User: The target is a cyclic nucleotide-binding domain-containing protein from Halobacteria. How does this 81-residue minibinder sit on it?

Target: MYSIANLQNVDTRELDGEAPTLLQTAAELESERMRPTVWHYKKGEENAYHRQDQQEELYVVLEGTVDVTIERDDQRDVVELTAEDVLLVPPESWRQLRAVEESRVLVVGAPNVADDGILEE

Starting design: MASAERASGMSDEEIRRELARLLEELERAKTVEEAKRLLAEFNRLARELPVVYEKLIIRFPPSDPNIRRKLIIPILRPRRR

This is the structural model for those sequences.
């Protein structure tokens, strides 16, 4: 019928290095067709540089400020996003977010495919 | 109304002058990291002005040595206020 989660109560997962903390939102909601996650960044934390195999991803900055590096066809763009900015990234584009200040970012991937990220070799 | 208690402590005119200087530095920036740092400073100061929201996209050319232009692409959006 539906599911409800409060981000303050969602289980978190800390990754190694300077990576942001994952709020395991999709698992809490038991989502079927999309994969929503929330990422909490301390200042300076960053995702690995990556792309997706299948998923189109919607990024919504909930709080704070991130810079984004986006690359496709060897053309590299840098832009800064802040709260209420929305970014749509096709799977083929390489991307990396880094927090300019403490930040929270909602990421929704579709279709719901586990382990869809592709790292640089 | 304008100029009250800015985080920077600068007047609007001082901020505009500094923003112009930062654009010149962005034109000369050679690395992604330098561009990110300048962009963060630019945006921090720009938020203190009561003007149309602007987002800058810094586009580095492909690594092809025959294509050697860095682009500064402004995106202007009307403020909802």

Expert: The binder's strand pairs with a target strand, I58 and F60 making backbone hydrogen bonds to target V78 and R76. Binder K55 and R59 form salt bridges with target D85 and D77, while the third helix covers target V78 and V79 and reaches D67, E80 and R98. All structures and changes in binding here are predictions, not measurements.

User: What does I57M/R59E do?

Expert: It is predicted to diminish binding. In the starting strand, I57 rests on target D77 and V79, and R59 pairs with D77. The variant has no reliable pose, but glutamate would plausibly repel that aspartate.

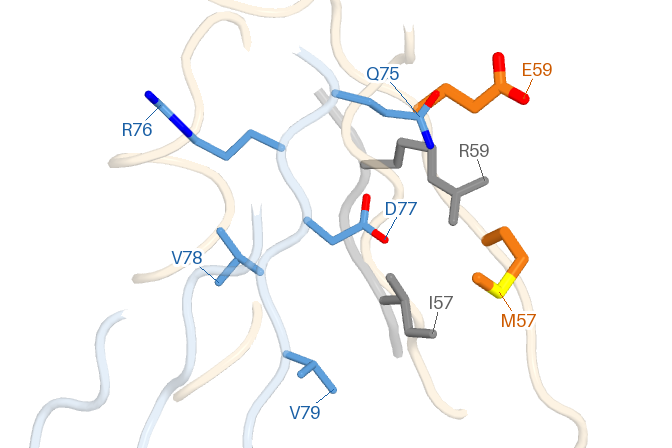
I57M/R59E overlaid on the earlier pose near target D77 and V79, with old side chains gray, new ones orange and target residues blue. Each close-up shows one of several predicted models, with close polar atoms joined by dashes; the text goes by what most predictions agree on, which may be fewer bonds.

User: And K30E/F60Y/P62A?

Expert: Predicted affinity rises sharply, making this the incumbent, the design that edits now build on. Unlike proline, alanine has a backbone NH, and A62 gains a backbone hydrogen bond to target D74, perhaps extending the strand pairing. It also touches target R76. Y60 keeps its backbone bond but shifts its packing from target V78 to R76, while loop position 30 stays off the interface. Binder V32, L39 and R59 lose some packing. No single edit can take the credit.

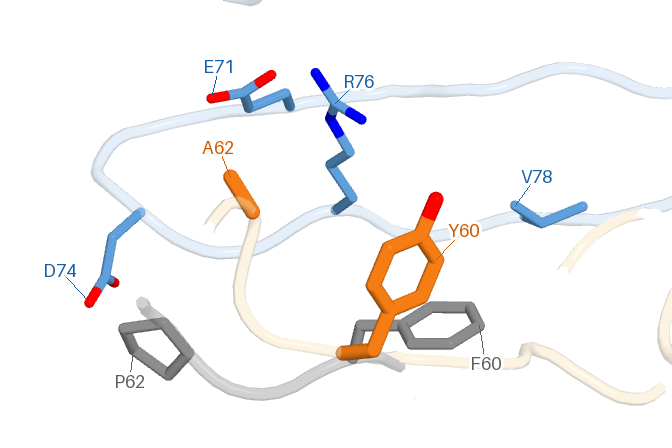
F60Y/P62A with target D74, R76 and V78.

User: What about A40Y/I58F/Y60L?

Expert: It comes out far behind in the prediction. Helix residue A40 only grazes target E80, while I58 and Y60 hold the strand pairing. Added bulk might disturb that fit, though the variant cannot be placed with confidence.

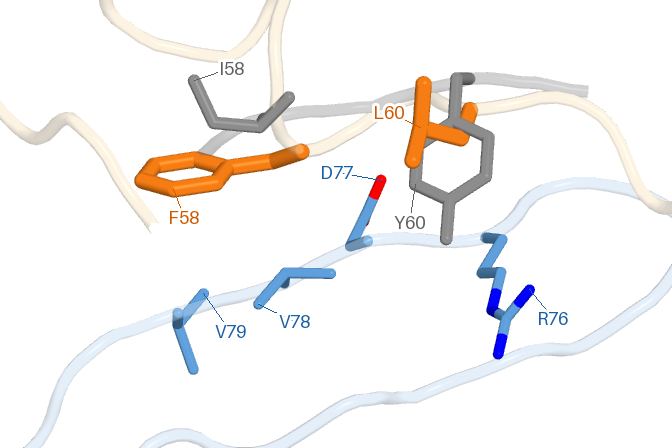
I58F/Y60L beside target R76 through V79.

User: How does Y53R/L56Y/A62F fare?

Expert: It is expected to be a much weaker binder, with no dependable pose. In the incumbent, Y53 makes no lasting contact and L56 brushes target V78 and V79. A62 lies against target D74 and R76, where a ring may fit poorly.

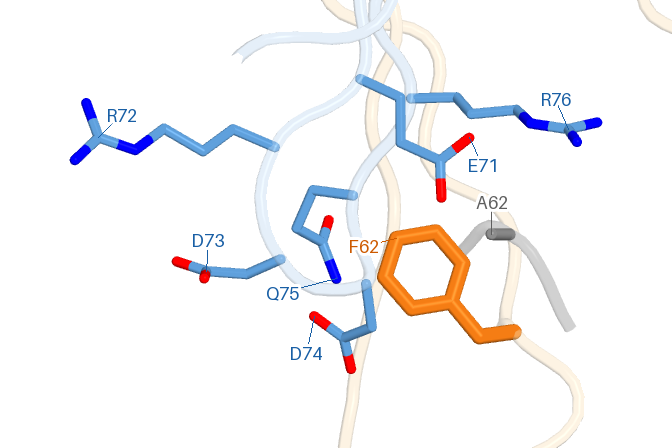
A62F superimposed on the earlier pose, near target D74 and R76.

User: What happens with K55W/R59N?

Expert: Predicted affinity falls steeply. Both strand positions give up the positive charges that pair with target D85 and D77, which may be why no convincing pose emerges.

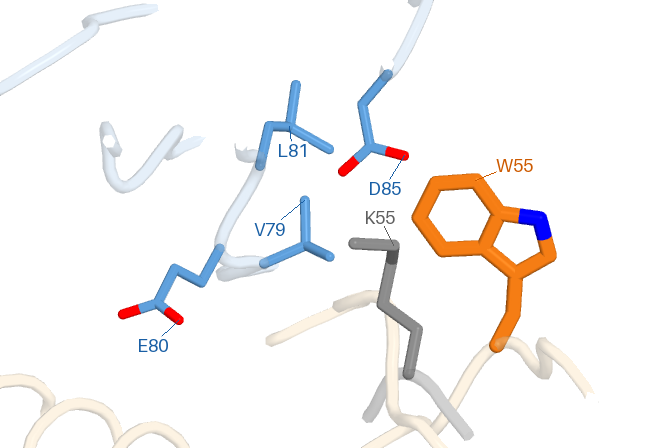
K55W laid onto the earlier pose beside target V79, L81 and D85.

User: And A40R/A62E?

Expert: This pair is predicted to diminish binding greatly, and its placement is uncertain. Arginine might seem to suit nearby target E80, but glutamate at binder 62 would put an acid against target D74, a possible source of repulsion.

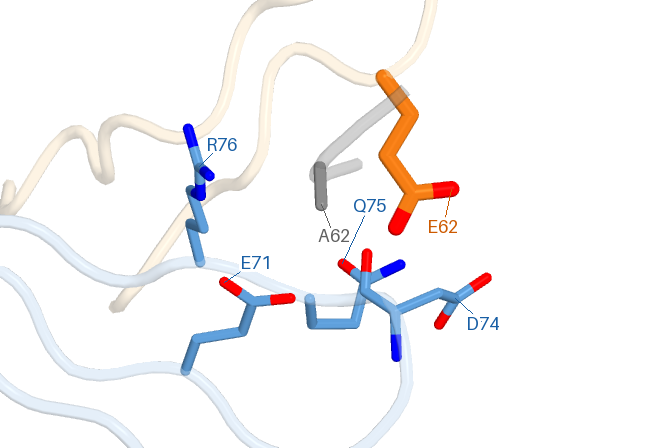
A62E on the earlier pose, with target E71, D74 and R76.

User: What of L39M/P61R/A62Y?

Expert: The prediction puts it far behind. Incumbent L39 touches target V79, P61 skims target D74 and Q75, and A62 bonds to D74. Crowding at the strand's end is conceivable, but there is no trustworthy pose to check.

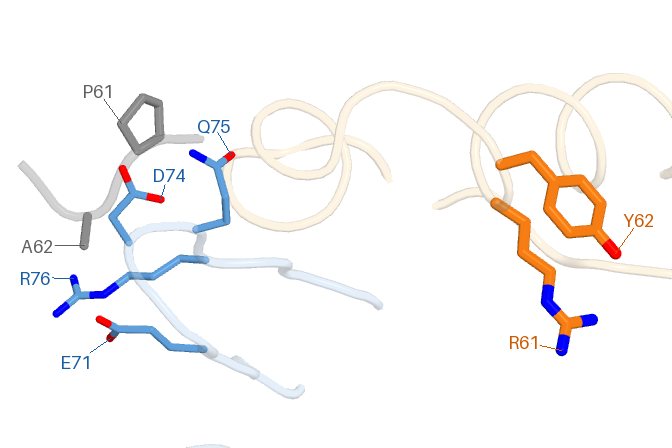
P61R/A62Y overlaid on the earlier pose near target D74, Q75 and R76.

User: How about E33Q/I57F/I58K?

Expert: A much weaker binder is expected. Glutamine cannot keep E33's salt bridge to target R98, and the other edits alter the strand's middle, opposite target D77 through V79. With the docking unresolved, any of them could be responsible.

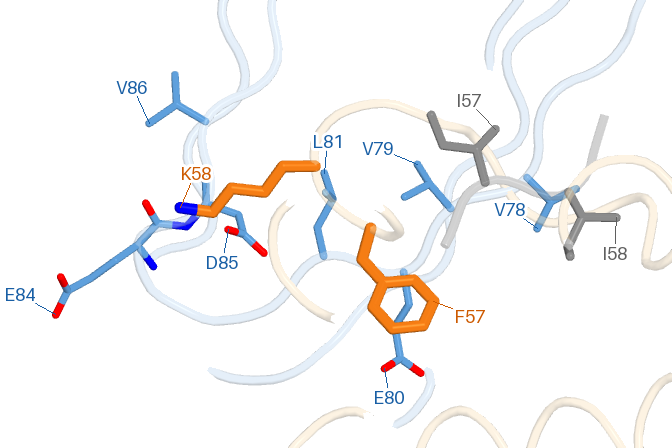
I57F/I58K placed on the earlier pose by target V78, V79 and L81.

User: What does K55H/R59I give?

Expert: Predicted affinity falls a long way, with no settled pose. Mostly neutral histidine and nonpolar isoleucine are poor partners for target D85 and D77. As with K55W/R59N, the lost salt bridges are a likely cause.

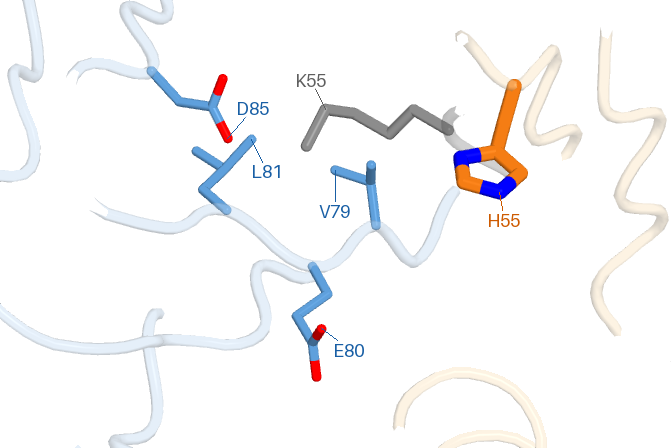
K55H on the earlier pose, alongside target E80 and D85.

User: And A4E/Y60F/A62G?

Expert: It lands well behind in the prediction and lacks a clear pose. A4, in the first helix, has no steady contact, whereas Y60 and A62 both lean on target R76. Losing the tyrosine hydroxyl could matter, as could glycine's flexibility.

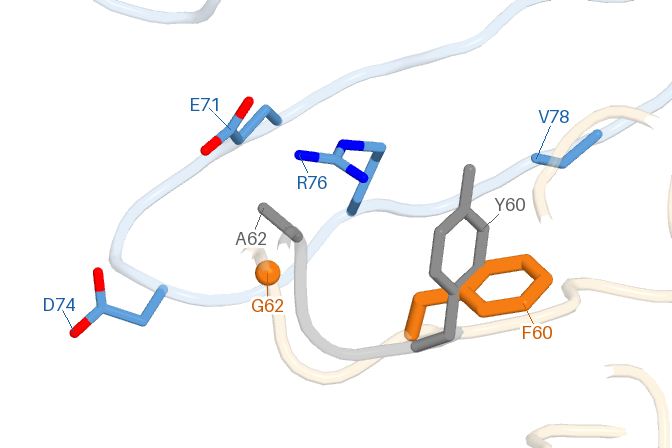
Y60F/A62G with target D74, R76 and V78.

User: What follows from K36E/K55G?

Expert: Binding is predicted to diminish sharply. Helix residue K36 sits near the like charge of target R98, but also pairs with target D67. Removing that bridge and K55's bridge to target D85 probably outweighs any relief, though the new contacts are unknown.

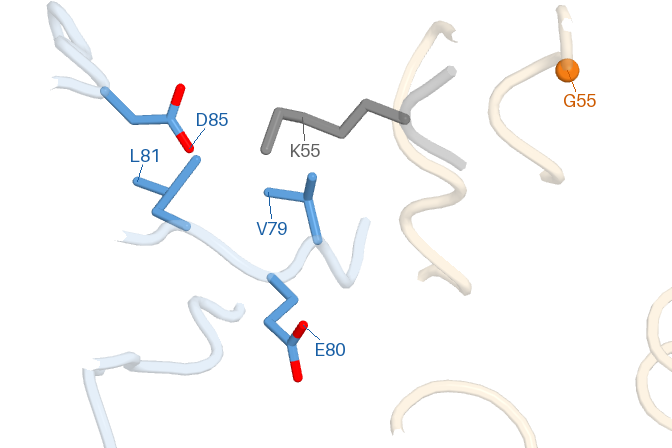
K55G superimposed on the earlier pose near target V79, L81 and D85.

User: How does S11T/V51G do?

Expert: It is predicted to boost binding and becomes the incumbent. Neither loop position holds a target contact before or after. Binder L39 regains its packing against target V78, so a subtle repositioning is possible, but the contacts do not really explain the gain.

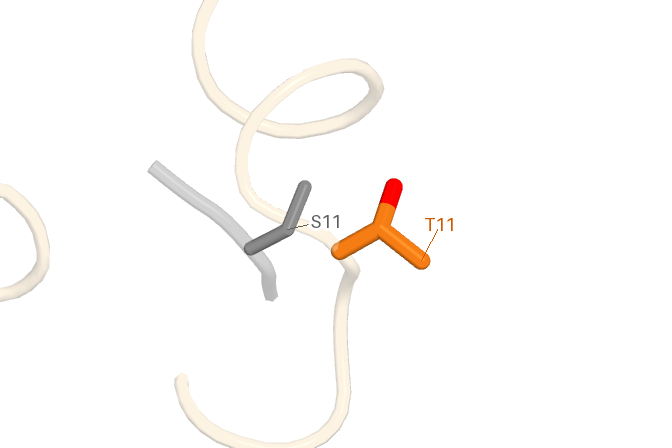
S11T, with no target residue close enough to draw.

User: What about E24R/E41R?

Expert: Predicted affinity is about level, so the incumbent stays. These positions in the second and third helices engage the target with neither charge. Binder L39 loses its contact with target V78 at no evident cost.

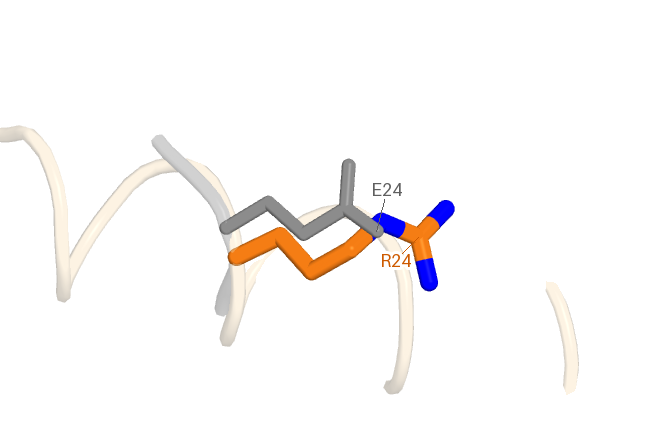
E24R, with no target residue in drawing range.

User: And E24R/R44K/R79K?

Expert: It comes out roughly even in the prediction and is not kept. None of these residues, old or new, has a steady target contact, and both lysines preserve the existing charge.

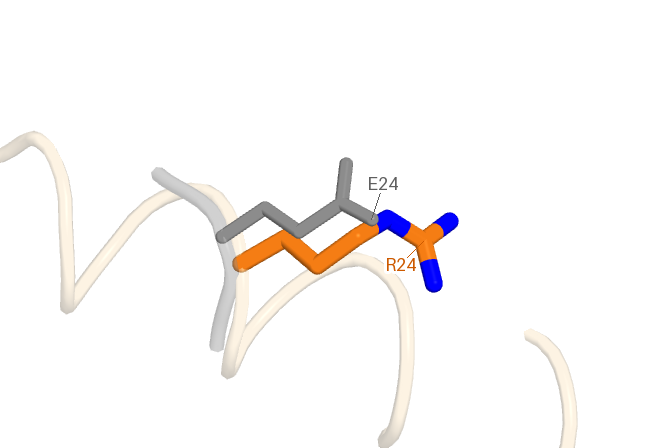
E24R, without any target residue near enough to show.

User: What does L39F/A40I/A62L do?

Expert: It is expected to be a far weaker binder. Packing actually spreads: F39 reaches target V79 and E80 as well as V78, I40 settles on target V100, and L62 adds target E71 while keeping the backbone bond to D74. However, binder E33 loses its salt bridge to target R98. The larger side chains may displace the helix, so extra contact need not mean a better fit.

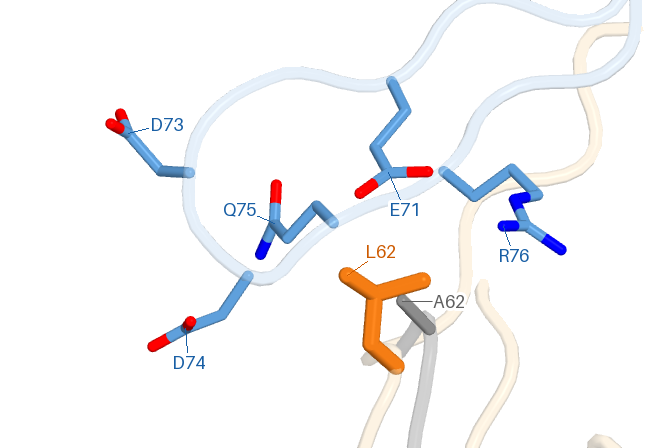
A62L among target E71, D74 and R76.

User: How about L56M/I57P/A62D?

Expert: Predicted affinity falls heavily, leaving no credible pose. L56 is marginal in the incumbent's interface, but I57 lies on target D77 and V79. Proline there could distort the strand, and aspartate at binder 62 could repel target D74.

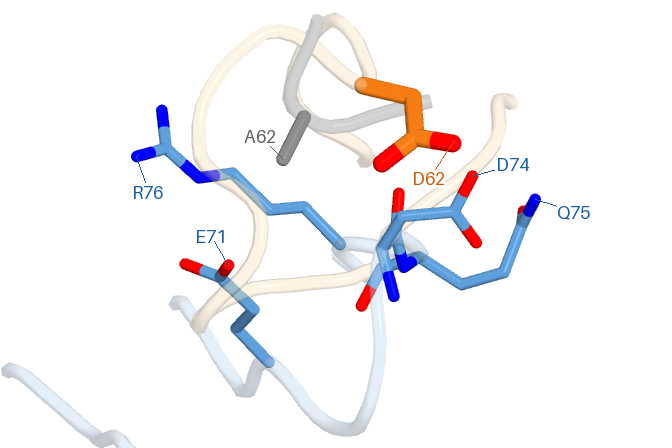
A62D laid onto the earlier pose near target E71, D74 and R76.

User: Which design is best overall?

Expert: The incumbent carrying S11T/K30E/V51G/F60Y/P62A is expected to be a much stronger binder than the start, and its interface is modelled confidently.

Final design: MASAERASGMTDEEIRRELARLLEELERAETVEEAKRLLAEFNRLARELPGVYEKLIIRYPASDPNIRRKLIIPILRPRRR

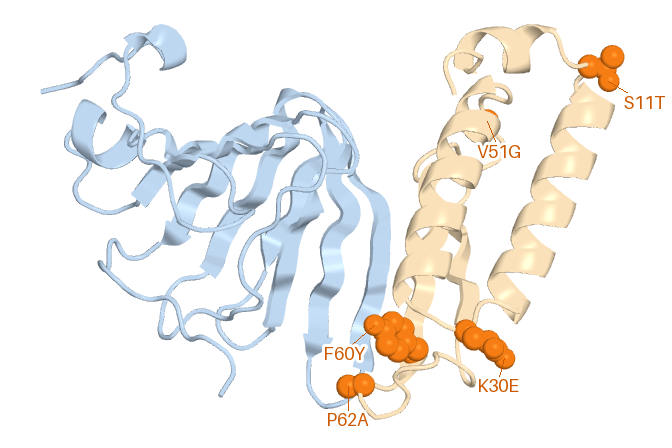
The final complex, with the target pale blue, the binder pale orange and side chains that differ from the start as orange spheres.

User: What does this target want from a binder?

Expert: The predictions favor a strand whose positions 58, 60 and 62 make backbone bonds to target V78, R76 and D74. They favor tyrosine at 60, alanine at 62, and hydrophobic I57 and L39 over target V79 and V78. Around these, positive K36, K55 and R59 meet target D67, D85 and D77, acidic E33 meets target R98, and polar N43 bonds to target E80.

Variants that remove those salt bridges, rework the strand's middle, enlarge A40, or replace A62 with a bulky residue, an acid or glycine all fare worse in the predictions. Since these edits always come in combination, they are patterns to avoid, and their individual costs remain uncertain.